# Design review: a minibinder for a PD-(D/E)XK nuclease superfamily protein

Target sequence: MIKPKPDFEYMSELLHELFNRDSLQSAFNVITDQEITGWEIWFQIEFARFLAEHSSEPEWHREQSLEFDYRMEKQRYFFKPDFIIRKKHWVLDRYVALEIKQHLQQGNCISNMVADLAKVAKVRKSELDLRSFWALGIFQTDDSTDAAELIESKLTNSGQFYYESRTKVAAIPGTAFSYALF

Starting binder sequence: SEEEKIRMEDSFERAAERGDITVDQANAIAKAFRGLLAFRDVPESAIQASLSVLRSRGQTEAYELFKELASR

Backbone model:
């Protein structure tokens, strides 16, 4: 699936601003210090609040069910991305879709992200009413293994194209976590 | 340049999406291209395989840009 530069830039800008918020960084440190689990929904609510307050005034919906036919199958397929987002003034009334995954182990997180992207790779592009489809992963920083190299190998092994220029990996400042967007 | 990388990656993915090359071919060509942009030692066999695929599959613009980079 094509990953347009404007979509990547907008999503990257939003995530950079989000993860540089002191309150979010402090929350991640509490998560680490107290060994809290099950925080993915909390993160989605924080992201929703960030989008609702963002100066770019995005249109967004959480958990909107998307319906399409599987190619060469007589079965309607449904998926419900964690978010759909549209930057104000985008020419077409289309959204980017975003799936959010978290896992302490970066390899498992990336595998789950690749699996989410694989679900839409089987759909004919003309039947998908989206600008692009993205995965956001939040995982514990692991300096012994290059996350970008894992992303490349896991995407290519799954038969998906690795867009190096549309892949972001960054540490969340002051925390034990990193995130990736691809 | 970053603009060159973006344009070429878009070209390789579009070719794979059209079915002009396979996704495996697109990934292999893109990897060789990134190595050349980074001035890494890219195996001559990978360079020639990439050029061969691009030429034989009618990817003329991508072929010429890749060939120019490989000659530096």
């Amino acid at each position: 699936m094509i990953k347009p530069k404007p979509d990547f830039e907008y999503m990257s800008e939003l995530l950079h601003e989000l993860f540089n918020r002191d309150s979010l960084q402090s929350a991640f440190n509490v998560i680490t210090d107290q060994e809290i689990t099950g925080w993915e929904i909390w993160f989605q609510i924080e992201f929703a609040r960030f989008l609702a307050e963002h100066s770019s005034e995005p249109e967004w919906h959480r958990e909107q069910s998307l319906e399409f036919d599987y190619r060469m199958e007589k079965q309607r397929y449904f998926f419900k991305p964690d978010f759909i987002i549209r930057k104000k003034h985008w020419v077409l009334d289309r959204y980017v879709a975003l799936e959010i995954k978290q896992h302490l182990q970066q390899g498992n997180c990336i595998s789950n992200m690749v699996a989410d992207l694989a679900k839409v790779a089987k759909v004919r592009k003309s039947e998908l009413d989206l600008r692009s489809f993205w995965a956001l992963g939040i995982f514990q920083t692991d300096d012994s293994t290059d996350a970008a190299e894992l992303i490349e190998s896991k995407l290519t092994n799954s038969g998906q194209f690795y867009y190096e220029s549309r892949t972001k990996v960054a540490a969340i400042p002051g925390t034990a976590f990193s995130y990736a967007l691809f | 340049s970053e603009e060159e990388k973006i344009r070429m990656e878009d070209s390789f993915e579009r070719a794979a999406e059209r079915g002009d090359i396979t996704v495996d071919q697109a990934n292999a060509i893109a990897k060789a291209f990134r190595g050349l942009l980074a001035f890494r030692d890219v195996p001559e066999s990978a360079i020639q395989a990439s050029l061969s695929v691009l030429r034989s599959r009618g990817q003329t613009e991508a072929y010429e840009l890749f060939k120019e980079l490989a000659s530096r």

All structures and binding effects described here are computed, not measured.

## Ala30 to Trp

The first step logs Ala30 to Trp, and predicted affinity for the target worsens sharply. In the parent sequence, this alanine on helix 2 rests against the target's Phe161. With tryptophan, the model finds no reliable placement for the binder, so there are no new contacts to inspect. The double ring may be hard to fit here. Ala30 stays.

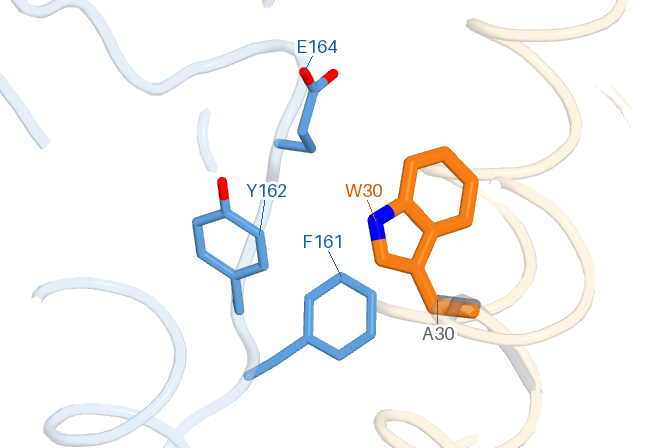
Ala30 to Trp overlaid on the parent's pose, with the old side chain gray, the new one orange and the target's Phe161, Tyr162 and Glu164 blue. The close-ups each come from a single predicted structure, whose polar contacts are dashed; some don't hold up in repeat predictions, and the text doesn't count them.

## Glu13 to Pro and Lys31 to Ile

What Glu13 to Pro and Lys31 to Ile do together is leave predicted binding about where it was. On helix 1, proline keeps the glutamate's packing against the target's Ile2, Phe161 and Tyr163 but loses Met1, including a hydrogen bond to its backbone. On helix 2, isoleucine only grazes the target's Glu152, where lysine forms a salt bridge. Neither polar contact seems essential, although the edits could mask each other's effects. Neither is kept.

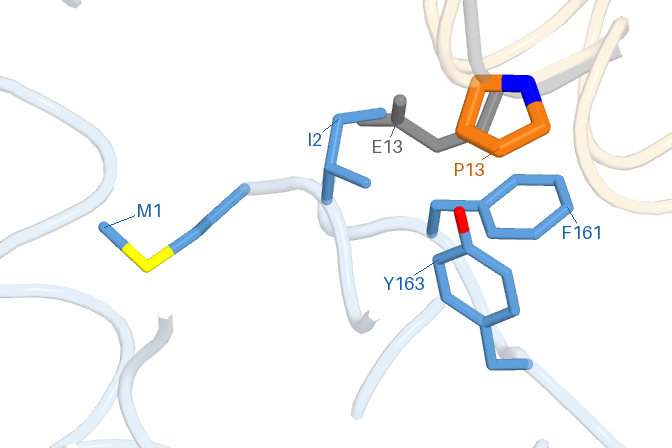
Glu13 to Pro, with the target's Met1, Ile2, Phe161 and Tyr163.

## Arg34 to Tyr

Introduce Arg34 to Tyr and what you get is a steep decline in modelled binding. The arginine, on helix 2, pairs with the target's Glu152 and lies against its Tyr162 and Glu164. The variant cannot be placed with confidence. A positive charge probably suits these two acidic neighbours, and tyrosine supplies none. The parent sequence stands.

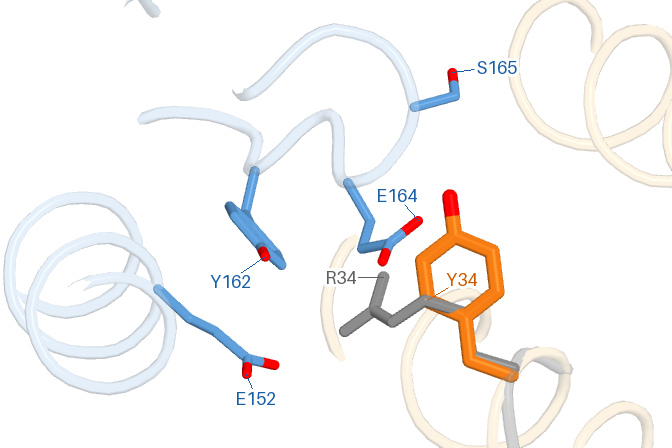
Arg34 to Tyr overlaid on the parent's pose, beside the target's Glu152, Tyr162, Glu164 and Ser165.

## Phe12 to Leu and Leu69 to Val

By the model's reckoning, the variant with Phe12 to Leu and Leu69 to Val is a much stronger binder than the parent sequence. Position 12, on helix 1, meets the target's Phe161 with either side chain, while position 69, on helix 4, makes no lasting target contact in either form. The binder's Glu9 gains packing on the target's Phe161 and its Val23 on the target's Gly159, while its Ile6 leaves the target's Lys5.

The smaller leucine may let the binder settle better around Phe161, but this step cannot separate the two edits. Both enter the parent sequence.

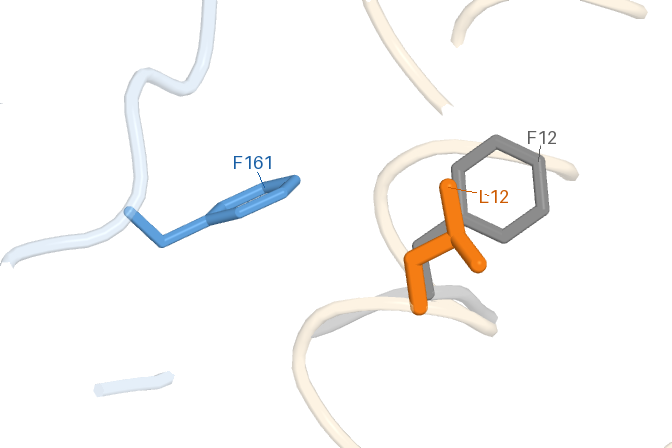
Phe12 to Leu, with the target's Phe161.

## Glu2 to Tyr

Versus the parent sequence, the Glu2 to Tyr variant is expected to be much the weaker binder. The glutamate, near the start of helix 1, only brushes the target's Ser165, and the variant has no dependable docked position. So faint an original contact does not explain the drop. The edit is set aside.

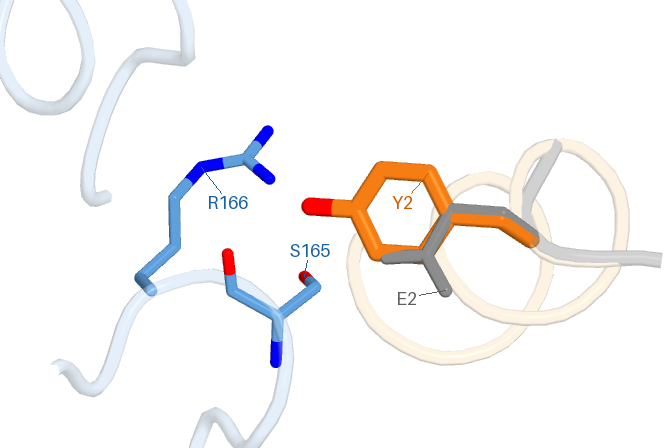
Glu2 to Tyr overlaid on the parent's pose, near the target's Ser165 and Arg166.

## Asp10 to Met

This step logs Asp10 to Met, with computed affinity greatly worsened. The aspartate on helix 1 forms a salt bridge with the target's Arg166, whereas methionine makes only glancing contact with the target's Tyr163. The binder's Glu13 also comes away from the target's Ile2. Losing a charge pair with little packing in return is the likely cost. Asp10 stays.

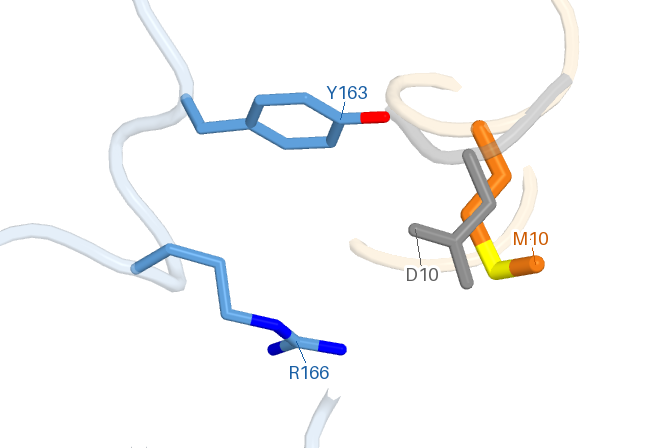
Asp10 to Met, with the target's Tyr163 and Arg166.

## Lys5 to Gln and Arg34 to Leu

What Lys5 to Gln and Arg34 to Leu do, basically, is reduce predicted binding. In the parent sequence, Lys5 on helix 1 pairs with the target's Glu164, and Arg34 with its Glu152. The variant docks differently, with Gln5 just reaching the target's Arg94 and Leu34 its Leu92. The positive charges plausibly help orient the binder, though neither edit can be blamed alone. Both are dropped.

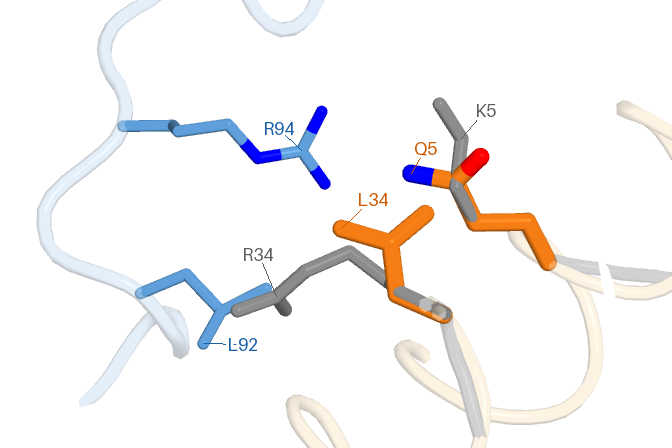
Arg34 to Leu and Lys5 to Gln, with the parent binder overlaid on the new pose beside the target's Leu92 and Arg94.

## Ala30 to Tyr

Introduce Ala30 to Tyr and you get no real shift in computed binding. Tyrosine trades alanine's contact with the target's Phe161 for packing and a hydrogen bond with its Glu164. Meanwhile the binder's Lys31 loses its salt bridge to the target's Glu152, Arg34 its packing on the target's Tyr162, and Glu13 its hydrogen bond to the target's Met1.

Gains and losses appear to cancel. Bulk alone therefore seems not to explain the tryptophan result; ring shape, the hydroxyl or the changed parent sequence may matter. Alanine is retained.

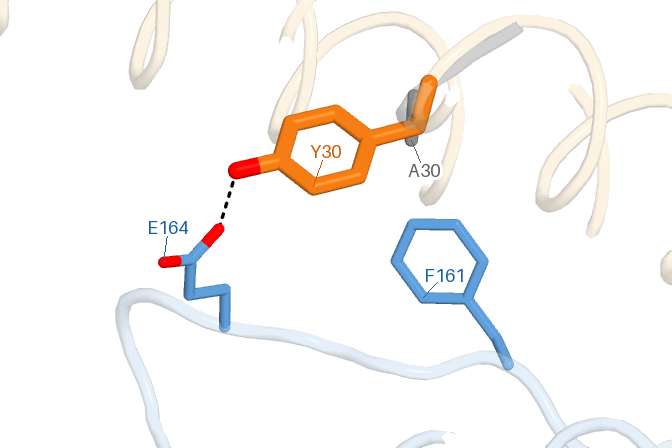
Ala30 to Tyr, with the target's Phe161 and Glu164.

## Glu13 to Trp

By the model's reckoning, the Glu13 to Trp variant is about as good a binder as the parent sequence. Tryptophan covers the same target residues as glutamate (Met1, Ile2, Phe161 and Tyr163) but lacks the hydrogen bond to the Met1 backbone. As with proline, packing seems sufficient in this setting. The edit is not adopted.

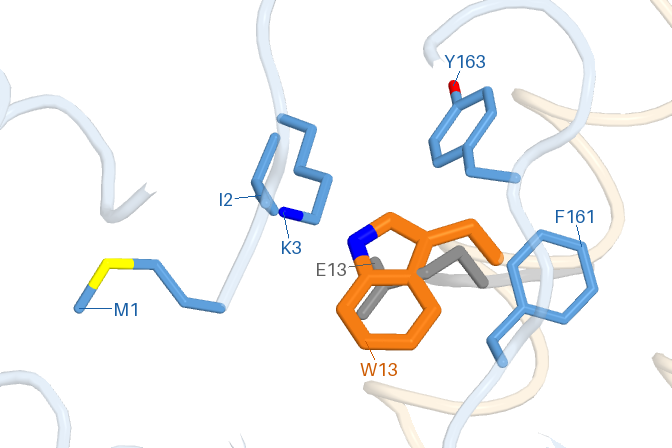
Glu13 to Trp, with the target's Met1, Ile2, Lys3, Phe161 and Tyr163.

## Glu9 to Leu

Against the parent sequence, the Glu9 to Leu variant is predicted to bind far more weakly. This helix 1 glutamate lies along the target's Phe161, Tyr163 and Glu164, and hydrogen bonds to the backbone of Glu164 and Ser165 and to the Ser165 side chain. The leucine variant yields no trustworthy complex. Its side chain can make none of those bonds, which probably outweigh any repulsion between Glu9 and the target's nearby Glu164. Glu9 stays.

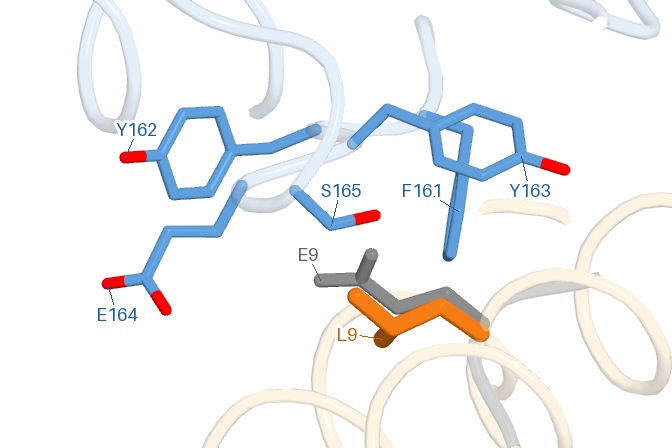
Glu9 to Leu overlaid on the parent's pose, with the target's Phe161, Tyr162, Tyr163, Glu164 and Ser165.

## Asp10 to Gly

For Asp10 to Gly, predicted affinity is logged as worsened. Glycine holds no stable contact with the target, so the salt bridge to its Arg166 disappears, and the binder's Glu13 again loses the target's Ile2. Two very different replacements now share these losses, which suggests that the aspartate's charge is what matters. The parent sequence is unchanged.

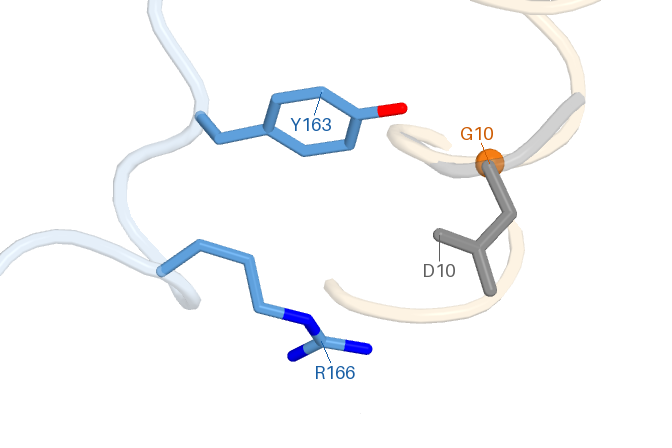
Asp10 to Gly, with the target's Tyr163 and Arg166.

## Ala16 to Met

What Ala16 to Met does is boost modelled binding. The alanine on helix 1 has no consistent contact with the target, but the longer methionine reaches its Phe161. A flexible, nonpolar chain suits an aromatic ring and probably fills unused space beside it.

The binder's Ile6 also regains the target's Lys5, and its Glu9 adds a salt bridge to the target's Arg166 while shifting its packing from Glu164 to Ser165. The binder's Glu13 gives up the target's Phe161 and the hydrogen bond to Met1. Met16 joins the parent sequence.

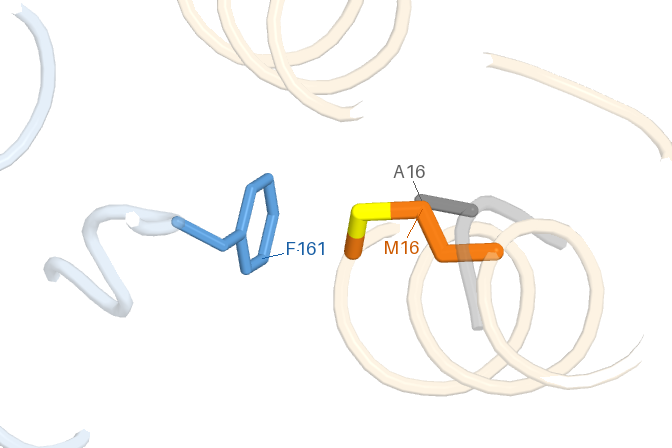
Ala16 to Met, with the target's Phe161.

## Ala26 to Val

Introduce Ala26 to Val and the result is a large decline in predicted binding. Either residue at this helix 2 position touches the target's Phe161. With valine, however, the binder's Leu12 loses that ring and its Glu9 loses the salt bridge to the target's Arg166. New contacts from the binder's Asp10 and Glu13 evidently do not compensate. The branched side chain may crowd a snug site, and valine also favors helices less than alanine does. Ala26 stays.

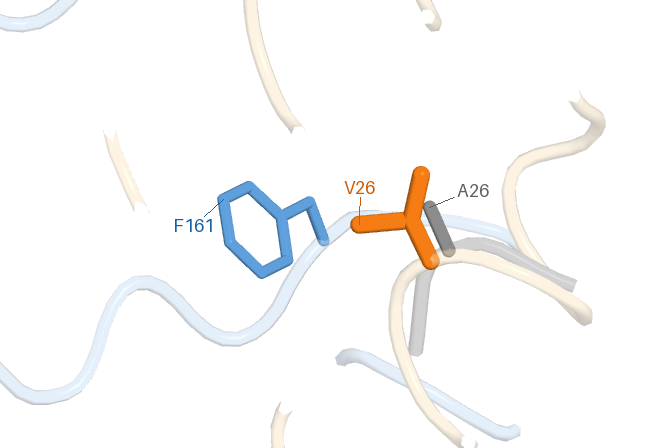
Ala26 to Val, with the target's Phe161.

## Val23 to Asn

The model reckons the Val23 to Asn variant a far weaker binder than the parent sequence. Valine on helix 2 sits against the target's Gln160 and Phe161. With asparagine, the binder adopts another placement, in which the new residue merely skims the target's His89. A polar amide is probably a poor substitute in the nonpolar cluster around Phe161. Valine is kept.

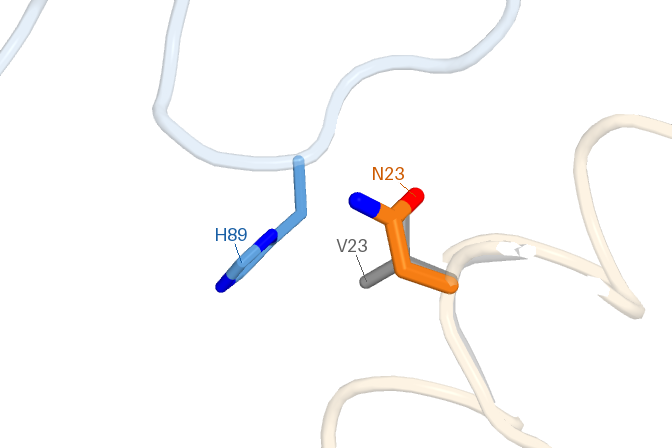
Val23 to Asn, with the parent binder overlaid on the new pose near the target's His89.

## Glu2 to Tyr, with Met16 present

Versus the current parent sequence, the Glu2 to Tyr variant is expected to be the stronger binder. Where glutamate hardly reaches the target's Ser165, tyrosine lies against it and hydrogen bonds to its backbone. The binder's Ile6 gains packing on the target's Ser165 and Arg166, and its Asp10 on the target's Met1.

The same edit fares far worse in the earlier parent, which differs only in having Ala16. Met16 may seat helix 1 so that the tyrosine becomes useful. Tyr2 is carried forward.

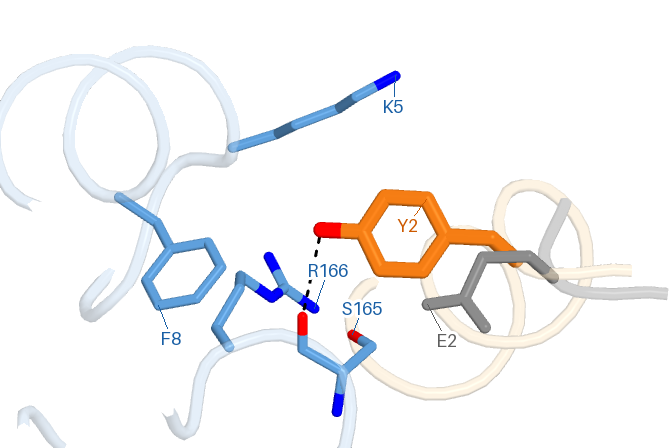
Glu2 to Tyr, with the target's Lys5, Phe8, Ser165 and Arg166.

## Glu13 to Trp, with Tyr2 and Met16 present

This step logs Glu13 to Trp again, and computed affinity worsens. In this parent sequence, glutamate hydrogen bonds to the target's Tyr163 and Ile2 backbone. Tryptophan keeps the packing and adds the target's Phe161, but makes neither bond. The binder's Ile6 also loses the target's Ser165 and Arg166, and its Glu9 loses the salt bridge to Arg166. Glutamate seems to contribute more here than in the earlier parents, where replacing it is tolerated. Glu13 stays.

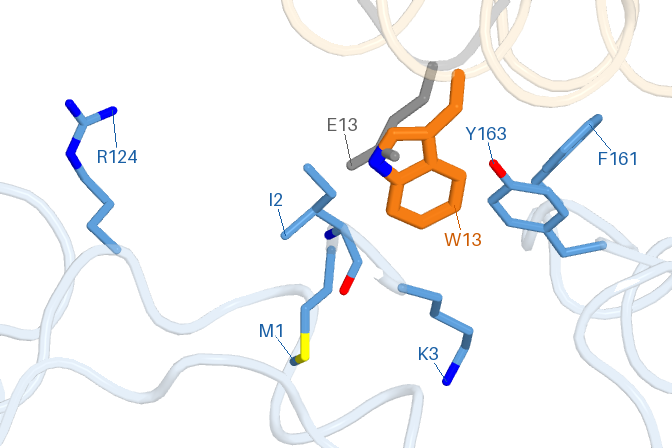
Glu13 to Trp, with the target's Met1, Ile2, Lys3, Arg124, Phe161 and Tyr163.

## The resulting design

The best design carries Glu2 to Tyr, Phe12 to Leu, Ala16 to Met and Leu69 to Val. It is predicted to bind far better than the starting sequence, with a confidently modelled interface.

Final binder sequence: SYEEKIRMEDSLERAMERGDITVDQANAIAKAFRGLLAFRDVPESAIQASLSVLRSRGQTEAYELFKEVASR

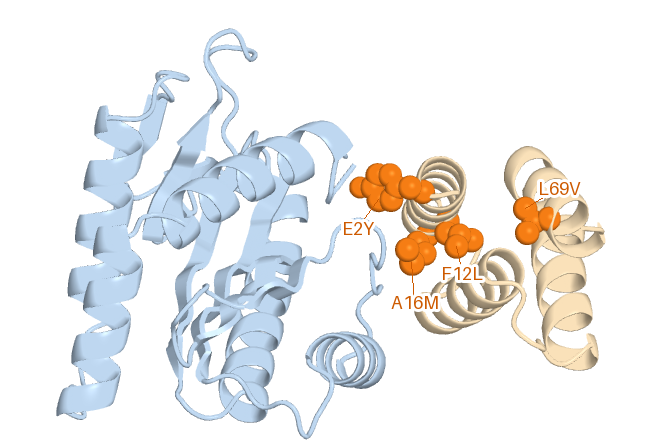
The whole final complex, with the target pale blue, the binder pale orange and the side chains that differ from the start as orange spheres.

## What this target wants from a binder

The predictions favor a close-fitting, largely nonpolar surround for the target's Phe161, built from the binder's Leu12 and Met16 on helix 1 and Val23, Ala26 and Ala30 on helix 2. Position 16 benefits from length, 23 from a nonpolar side chain and 26 from staying small. The binder's Asn27 hydrogen bonds to the neighbouring target backbone, though no step tests it.

Around that core, they favor acidic side chains at binder positions 9 and 10, facing the target's Glu164 to Arg166 loop, and arginine at 34, facing its Glu152. Once Met16 is present, tyrosine at 2 helps, and with both in place glutamate is preferred to tryptophan at 13.

The edits to avoid are uncharged replacements at 9, 10 or 34, asparagine at 23, valine at 26 and tryptophan at 30. Predictions at positions 2 and 13 change with the rest of the binder, so those edits need rechecking whenever the parent sequence changes.